# Side-chain replacements in a nanobody directed at RimM

The target was the bacterial ribosome maturation factor RimM.

Target sequence: MAAVPPRPCGPSSRRPPCGPTGGCWSTSSTDVGGERAQWLPAGRIGRPHGLDGSFRVTRPRPELLAKGVTLRVGDREARIERRAGTDQSPILRVAGISTPEQVKESRGTDLLCRRSDAPELPEGKWWPEDLAGLEVRDGELPVGRVRRMVALPSCEVLEVERDGAQDLVVPMVADAIRSIDVDAGHVDVNLRFIGEDGPDGD

Starting nanobody, numbered sequentially: QVQLVESGGGLVQAGGSLRLSCVVSGSIDRLIFLGWYRQAPGKQRELVAAIYASSKADYVDSVKGRFTISKDNAKKTVYLQMNSLKPEDTADYFCNLPYTNGGLGYVWGQGTQVTVSS

A model of the two together, with the target as the first chain:
């Protein structure tokens, strides 16, 4: 499908930060085109809230925590029965956890959202899990491999590991990234825009 | 340890101009981009302008045509020229720099106050 269109860097980028936390499933695949993580980290069970088994979510990805979604909670699945709080500090209740004591026993448990249940992202946005491990090139020139996507105060960036060189930081803007093709496993970057194509790299 | 020092703020009448400076010091691999931000009392900090290593600049709509961001690589300084200032531009102005030095980090400056009187 289509290559990724340009996106702005700055305050108009409202994409929530994505955490670097991996789930308990298999990660770090070298074959990014045909294999995707089945589960996206959505947060962890935090402290109890009230008396009905509700809990605060730590490290939340609020777009993955809608009421009615079924999460994997540890080794079982549980539907979200109630969603309250703010996006920055969500409060959930899930099936099978109905007391503060159960919450305390489950504190720190990962909440995972099935990829098929995740909302479709707008054009020009990606899940960080889909970007990690992609091959990075500048046209035909090999550059490295995406280590992760990081949200900075100004914009999202790709951290790119390179053989025999320091990591490269690429702002996720159209002038820096010509295309991202998750299915083909590639990111095409513009080294000249980020100042990496000259002698000694400025 | 990377440091940013802003300067150039002050009191100015509406319609006036100020030039802010952000001096980058310390050991960095390279400048990738730098953002100027502002925070008015009671409001969240917002991006105003950004400049990339290529010298391309991006601006928020409210300052386009009035503000210009630029850099001087030899002095490791990024400037924000603010013209046609309005009272609503009154804020603390900060610069922010993502950098690498063995890993990805970022730093804020201490800020410089701009007050625009009517």
């Amino acid at each position: 499908m289509a290559a990724v269109p340009p996106r702005p860097c700055g305050p108009s980028s409202r994409r929530p930060p994505c955490g670097p936390t991996g789930g308990c499933w298999s990660t770090s695949s070298t074959d990014v085109g045909g294999e995707r993580a089945q589960w996206l980290p959505a947060g962890r069970i935090g402290r109890p809230h009230g008396l009905d088994g509700s809990f605060r979510v730590t490290r939340p990805r609020p777009e993955l925590l809608a009421k009615g979604v079924t999460l994997r909670v540890g080794d079982r699945e549980a539907r979200i029965e109630r969603r309250a709080g703010t996006d920055q500090s969500p409060i959930l209740r899930v099936a099978g956890i109905s007391t503060p004591e159960q919450v305390k026993e489950s504190r720190g448990t990962d909440l995972l959202c099935r990829r098929s249940d995740a909302p479709e992202l707008p054009e020009g946005k990606w899940w960080p899990e889909d970007l990690a491990g992609l091959e990075v090139r500048d046209g035909e020139l090999p550059v490295g491999r995406v280590r992760r996507m990081v949200a900075l105060p100004s914009c999202e960036v790709l951290e790119v590991e390179r053989d025999g060189a320091q990591d490269l930081v690429v702002p996720m803007v159209a002038d820096a990234i010509r295309s991202i093709d998750v299915d083909a496993g590639h990111v095409d970057v513009n080294l000249r825009f980020i100042g990496e194509d000259g002698p000694d790299g400025d | 340890q990377v440091q940013l020092v802003e300067s150039g703020g002050g009191l100015v009448q509406a319609g006036g101009s100020l030039r802010l400076s952000c001096v980058v010091s310390g050991s960095i691999d390279r400048l990738i981009f730098l953002g100027w931000y502002r925070q008015a009392p009671g409001k969240q900090r917002e991006l105003v302008a950004a400049i990339y290593a290529s010298s391309k600049a991006d601006y928020v709509d409210s300052v386009k045509g009035r503000f210009t961001i630029s850099k001087d690589n030899a002095k490791k300084t990024v400037y924000l020229q603010m013209n046609s200032l309005k009272p609503e531009d009154t804020a603390d102005y900060f610069c922010n720099l993502p950098y690498t030095n063995g890993g990805l980090g970022y730093v804020w400056g201490q800020g410089t106050q701009v007050t625009v009187s009517s």

All structures and outcomes described here were computed, and no affinity was measured.

## Gly30 and Ala106

Glycine in place of Arg30, with alanine in place of Tyr106, was predicted to reduce affinity. The binder's Arg30, in CDR1, had formed a salt bridge with target Glu196 and a hydrogen bond to the Ile194 backbone. Its Tyr106, in CDR3, had rested on target Leu152 and Pro153. With both side chains cut back, no reliable pose emerged.

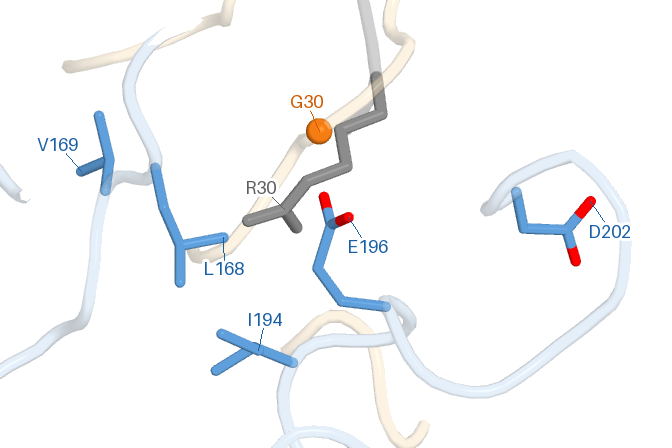
Glycine in place of Arg30, overlaid on the earlier pose near target Ile194 and Glu196, with the old side chain gray, the new residue orange and the target blue. Throughout, dashed lines are the polar contacts of just the one model drawn; only those that persist from model to model count as bonds in the text.

## Tyr33 and Lys104

Given tyrosine in place of Phe33 and lysine in place of Leu104, the binder was expected to bind worse. Phe33 had lain against target Cys155, Val157 and Pro171, and Leu104 against Val150 and Val169. The new pose was uncertain, but a hydroxyl and a charge plausibly suited these nonpolar surfaces poorly.

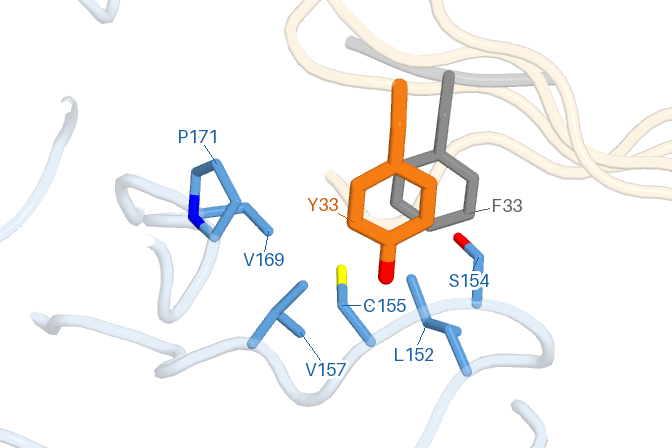
Tyrosine in place of Phe33, near target Cys155, Val157 and Pro171.

## Lys30 and Ala106

Lysine in place of Arg30, with alanine in place of Tyr106, loosened the predicted grip. Lysine preserved the charge that had paired with target Glu196, yet the binder could not be placed dependably. The accompanying alanine prevented any separate judgment of lysine.

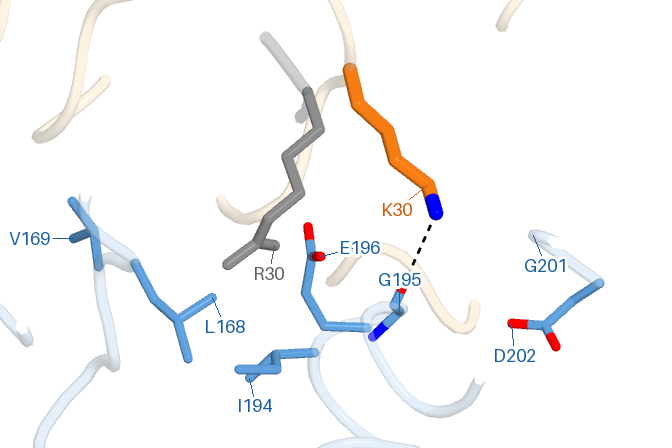
Lysine in place of Arg30, near target Ile194 and Glu196.

## Tyr30 and Phe106

The variant with tyrosine in place of Arg30 and phenylalanine in place of Tyr106 was a weaker predicted binder than the running best. Its pose was unresolved. Phenylalanine retained a ring for target Leu152 and Pro153, so the missing charge opposite Glu196 was a plausible, unproven cause.

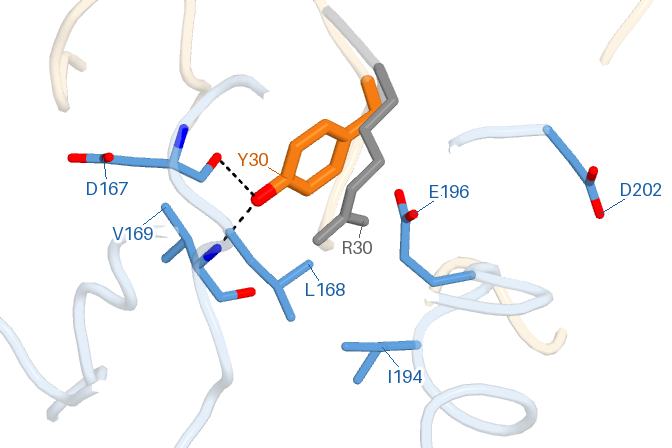
Tyrosine in place of Arg30, near target Ile194 and Glu196.

## Thr29 and Trp52

Threonine in place of Asp29, with tryptophan in place of Tyr52, lowered the computed affinity. Asp29 had hydrogen-bonded to target Gln166, while Tyr52, in CDR2, had covered target Pro171, Val173 and Phe193. The larger ring may have fitted badly, although no trustworthy pose was available to show it.

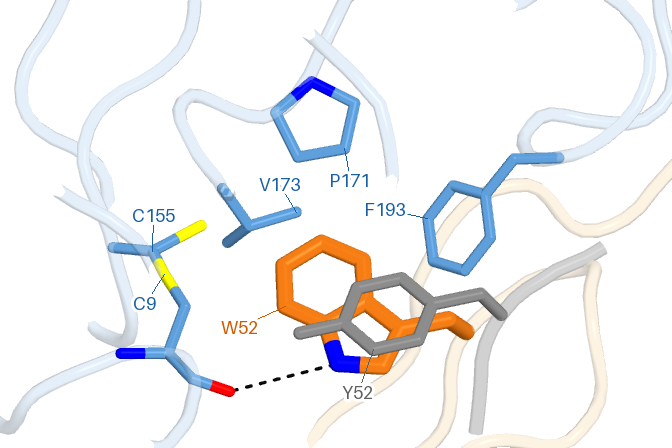
Tryptophan in place of Tyr52, near target Pro171, Val173 and Phe193.

## His30 and Leu52

With histidine in place of Arg30 and leucine in place of Tyr52, poorer binding was expected. Histidine, short and mostly uncharged, was an unlikely salt-bridge partner for target Glu196, and leucine offered Phe193 less surface. The model left the binder's position in doubt.

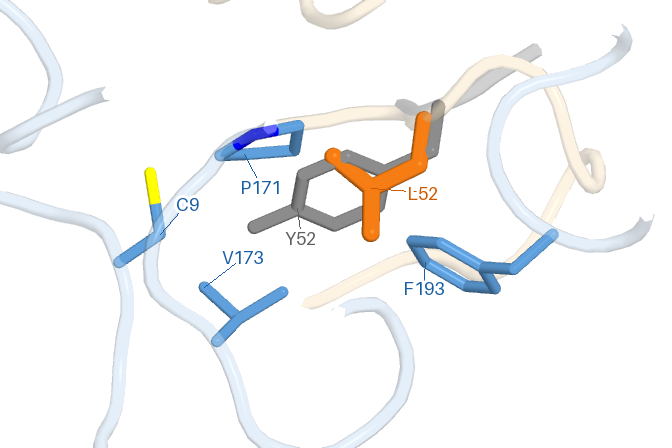
Leucine in place of Tyr52, overlaid on the earlier pose near target Pro171, Val173 and Phe193.

## Thr31 and Trp33

Threonine in place of Leu31, with tryptophan in place of Phe33, made the binder hold less tightly in the prediction. Leu31 had made no lasting contact with the target. Tryptophan may have crowded target Cys155, Val157 and Pro171, but the pose was too uncertain to tell.

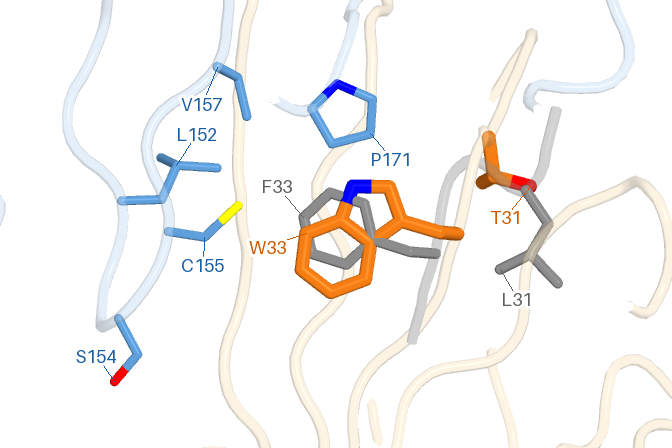
Tryptophan in place of Phe33 and threonine in place of Leu31, with target Cys155, Val157 and Pro171.

## Arg52

Arginine in place of Tyr52 gave a weaker modelled binder than the running best, still the starting design. No convincing pose formed. Here the replacement stood alone, suggesting that the nonpolar patch of target Pro171, Val173 and Phe193 tolerated a charge poorly.

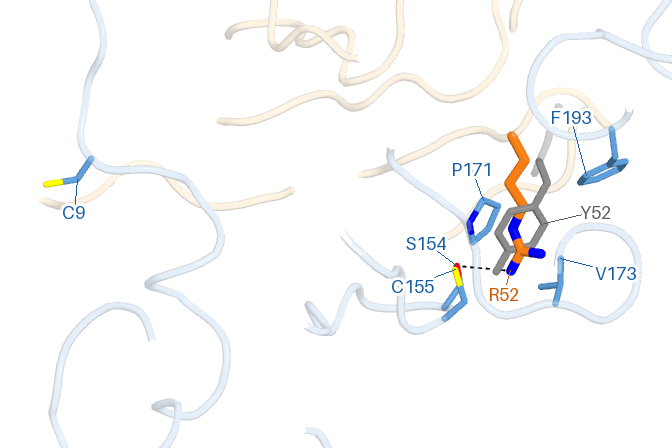
Arginine in place of Tyr52, near target Pro171, Val173 and Phe193.

## Gly29 and Ile98

Glycine in place of Asp29, with isoleucine in place of Pro98, was predicted to enhance affinity, and both were carried forward. Gly29 gave up the hydrogen bond to target Gln166. In CDR3, Ile98 kept proline's contact with target Leu152 and also reached Cys155, as suited a branched hydrophobic side chain.

The binder shifted, gaining hydrogen bonds from its Arg30 to the target's Gly195 backbone and from its Asn96 to target Ser154, while its Leu104 met target Val157. Binder Phe33 left Cys155, and framework Tyr37 left Pro153. Neither replacement could be credited alone.

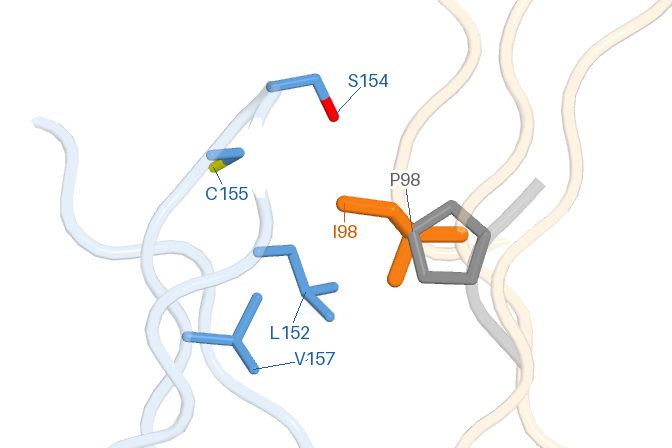
Isoleucine in place of Pro98, near target Leu152 and Cys155.

## Tyr54

Given tyrosine in place of Ser54, the binder was expected to bind worse. The small CDR2 serine had nestled against target Phe193 and hydrogen-bonded to its backbone, whereas tyrosine lay against Gly195. Its bulk apparently displaced the binder: Arg30 lost its bond to target Gly195, and Lys56 lost both target Phe193 and a salt bridge with Asp175. Binder Ser55 met Phe193 instead.

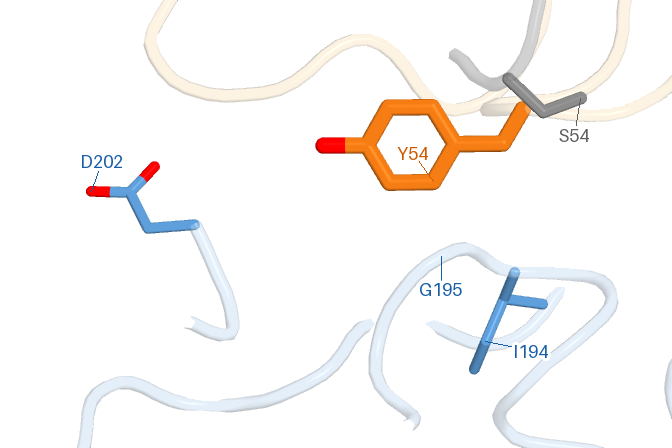
Tyrosine in place of Ser54, near target Ile194 and Gly195, with the old binder overlaid on the new pose.

## Tyr98 and Leu106

Tyrosine in place of Ile98, with leucine in place of Tyr106, loosened the predicted grip greatly. Ile98 had fitted against target Leu152 and Cys155, while Tyr106 had covered Leu152 through Ser154 and hydrogen-bonded to the Ser154 backbone. Reshaping both neighbors of this segment may have spoiled the fit, though no credible pose remained to inspect.

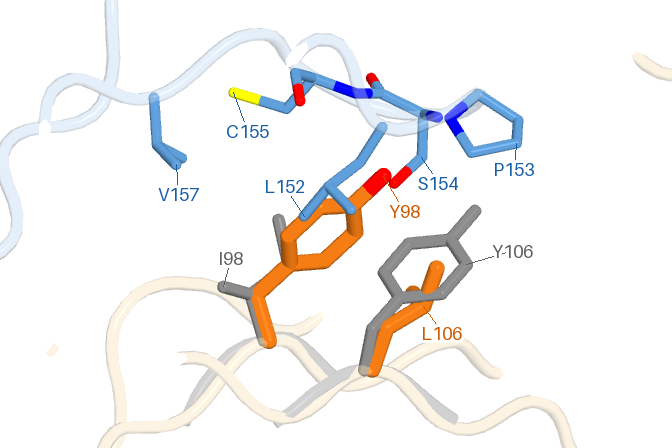
Tyrosine in place of Ile98 and leucine in place of Tyr106, overlaid on the earlier pose near target Leu152 through Cys155.

## Met52 and Glu100

With methionine in place of Tyr52 and glutamate in place of Thr100, predicted binding was about as strong as in the running best, which was retained. Flexible, nonpolar methionine kept target Pro171 and Phe193 and exchanged Val173 for Ile194. Glu100, like threonine, only grazed the target. As the pose moved, binder Phe33 gained target Pro171 and Val173, perhaps offsetting losses such as the salt bridge from binder Lys56 to Asp175.

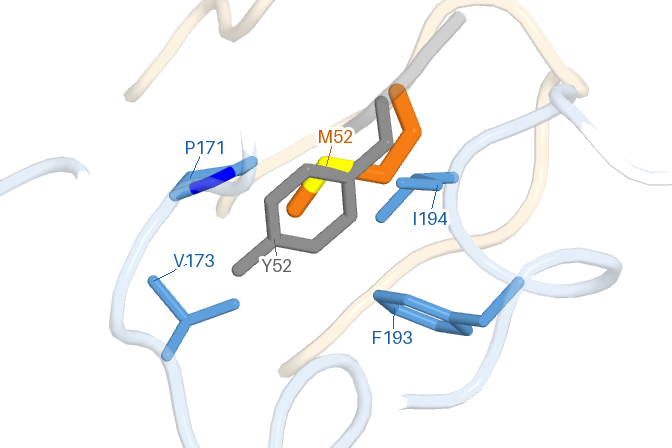
Methionine in place of Tyr52, near target Pro171, Phe193 and Ile194, with the old binder overlaid on the new pose.

## Trp106

Tryptophan in place of Tyr106 was roughly neutral for computed affinity and was not kept. It still covered target Leu152 and Pro153 but lost the hydrogen bond to the Ser154 backbone. A shift brought the binder's framework Trp108 onto Pro153, possibly in compensation.

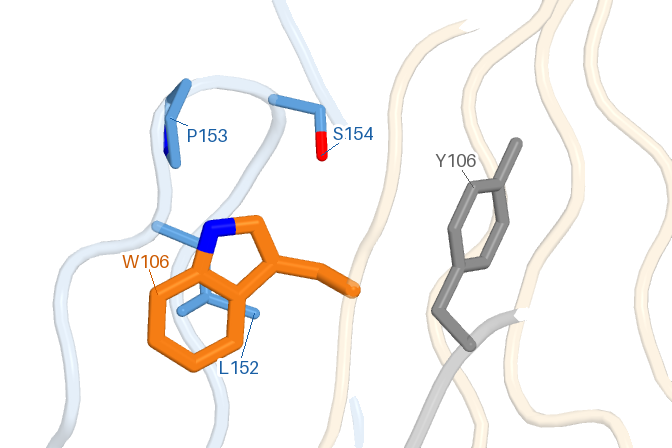
Tryptophan in place of Tyr106, near target Leu152, Pro153 and Ser154.

## Ile33

Given isoleucine in place of Phe33, the binder was expected to bind better, and this variant became the running best. Phe33 had by then only brushed target Ser154, whereas isoleucine settled against Pro171. A compact aliphatic side chain apparently fitted better than a ring. In the adjusted pose, binder Lys56 packed against target Asp175, although Tyr52 left target Pro171 and Tyr37 lost its bond to the target's Ser154 backbone.

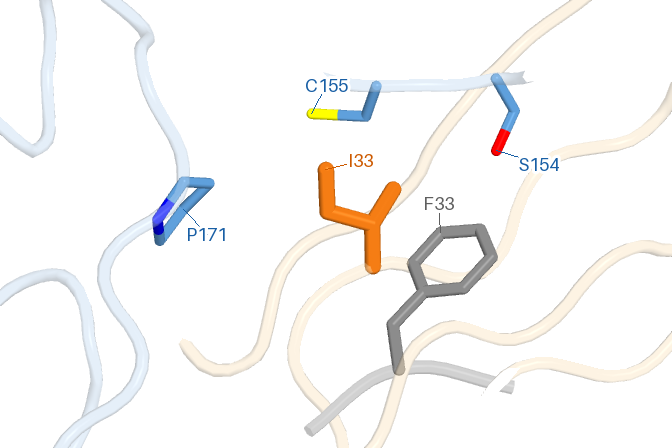
Isoleucine in place of Phe33, near target Ser154, Cys155 and Pro171.

## Asn30 and Leu98

Asparagine in place of Arg30, with leucine in place of Ile98, made the modelled binder hold less tightly. Leucine preserved the contact with target Leu152. Short, neutral asparagine scarcely reached target Glu196, forfeiting the salt bridge and the bond to the Gly195 backbone. Those losses were the likelier cause, despite a new contact between binder Thr100 and target Val169.

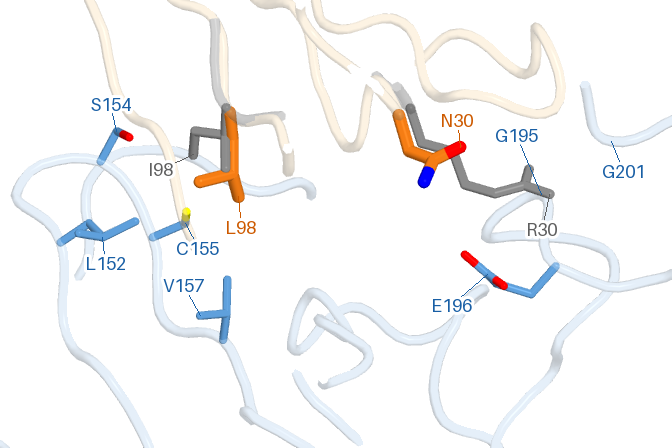
Asparagine in place of Arg30 and leucine in place of Ile98, with target Leu152, Gly195 and Glu196.

## Arg50 and Glu106

Arginine in place of Ala50, with glutamate in place of Tyr106, gave a stronger predicted binder than the running best, and both were kept. Ala50, in CDR2, had made no persistent contact, and arginine only skimmed target Ser154, Cys155 and Val173. Glu106 relinquished target Leu152 but retained Pro153 and the hydrogen bonds to Ser154 and its backbone, which a carboxylate could readily accept. The pose shifted, returning binder Tyr52 to target Pro171 and separating Lys56 from target Asp175. These contacts did not clearly explain the gain.

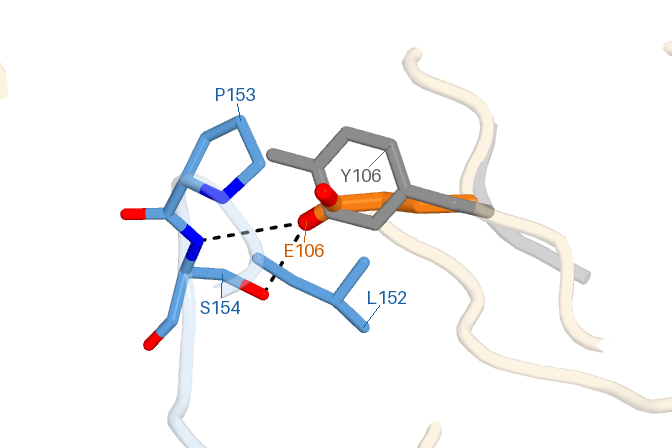
Glutamate in place of Tyr106, near target Leu152, Pro153 and Ser154.

## The resulting design

The best design overall carried Gly29, Ile33, Arg50, Ile98 and Glu106. Its predicted binding was far better than that of the starting nanobody, with moderate confidence in the interface.

Final sequence: QVQLVESGGGLVQAGGSLRLSCVVSGSIGRLIILGWYRQAPGKQRELVARIYASSKADYVDSVKGRFTISKDNAKKTVYLQMNSLKPEDTADYFCNLIYTNGGLGEVWGQGTQVTVSS

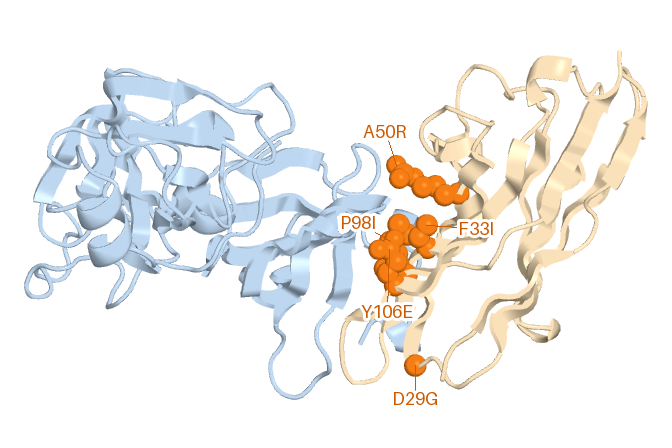
The whole final complex, with the target pale blue, the binder pale orange and side chains differing from the start as orange spheres.

## What the predictions favored against RimM

The predictions favored hydrophobic cover with polar contacts alongside. Aliphatic binder residues Ile32, Ile33, Ile98 and Leu104 together covered target Val150, Leu152, Val157, Val169 and Pro171, while binder Tyr52 spanned Pro171, Val173 and Phe193. Among these, only the benefit of Ile33 was isolated.

The polar contacts came from a long, positive binder Arg30 at target Gly195 and Glu196, a small Ser54 at the target's Phe193 backbone, and hydrogen-bonding Asn96 and Glu106 at target Ser154. Bonds to target Gln166 and Asp175 appeared dispensable.

The clearest things to avoid were arginine at binder position 52 and tyrosine at 54. Replacement of Arg30, larger rings at 33 or 98, and lysine at 104 also accompanied weaker predicted binding, though always alongside another replacement.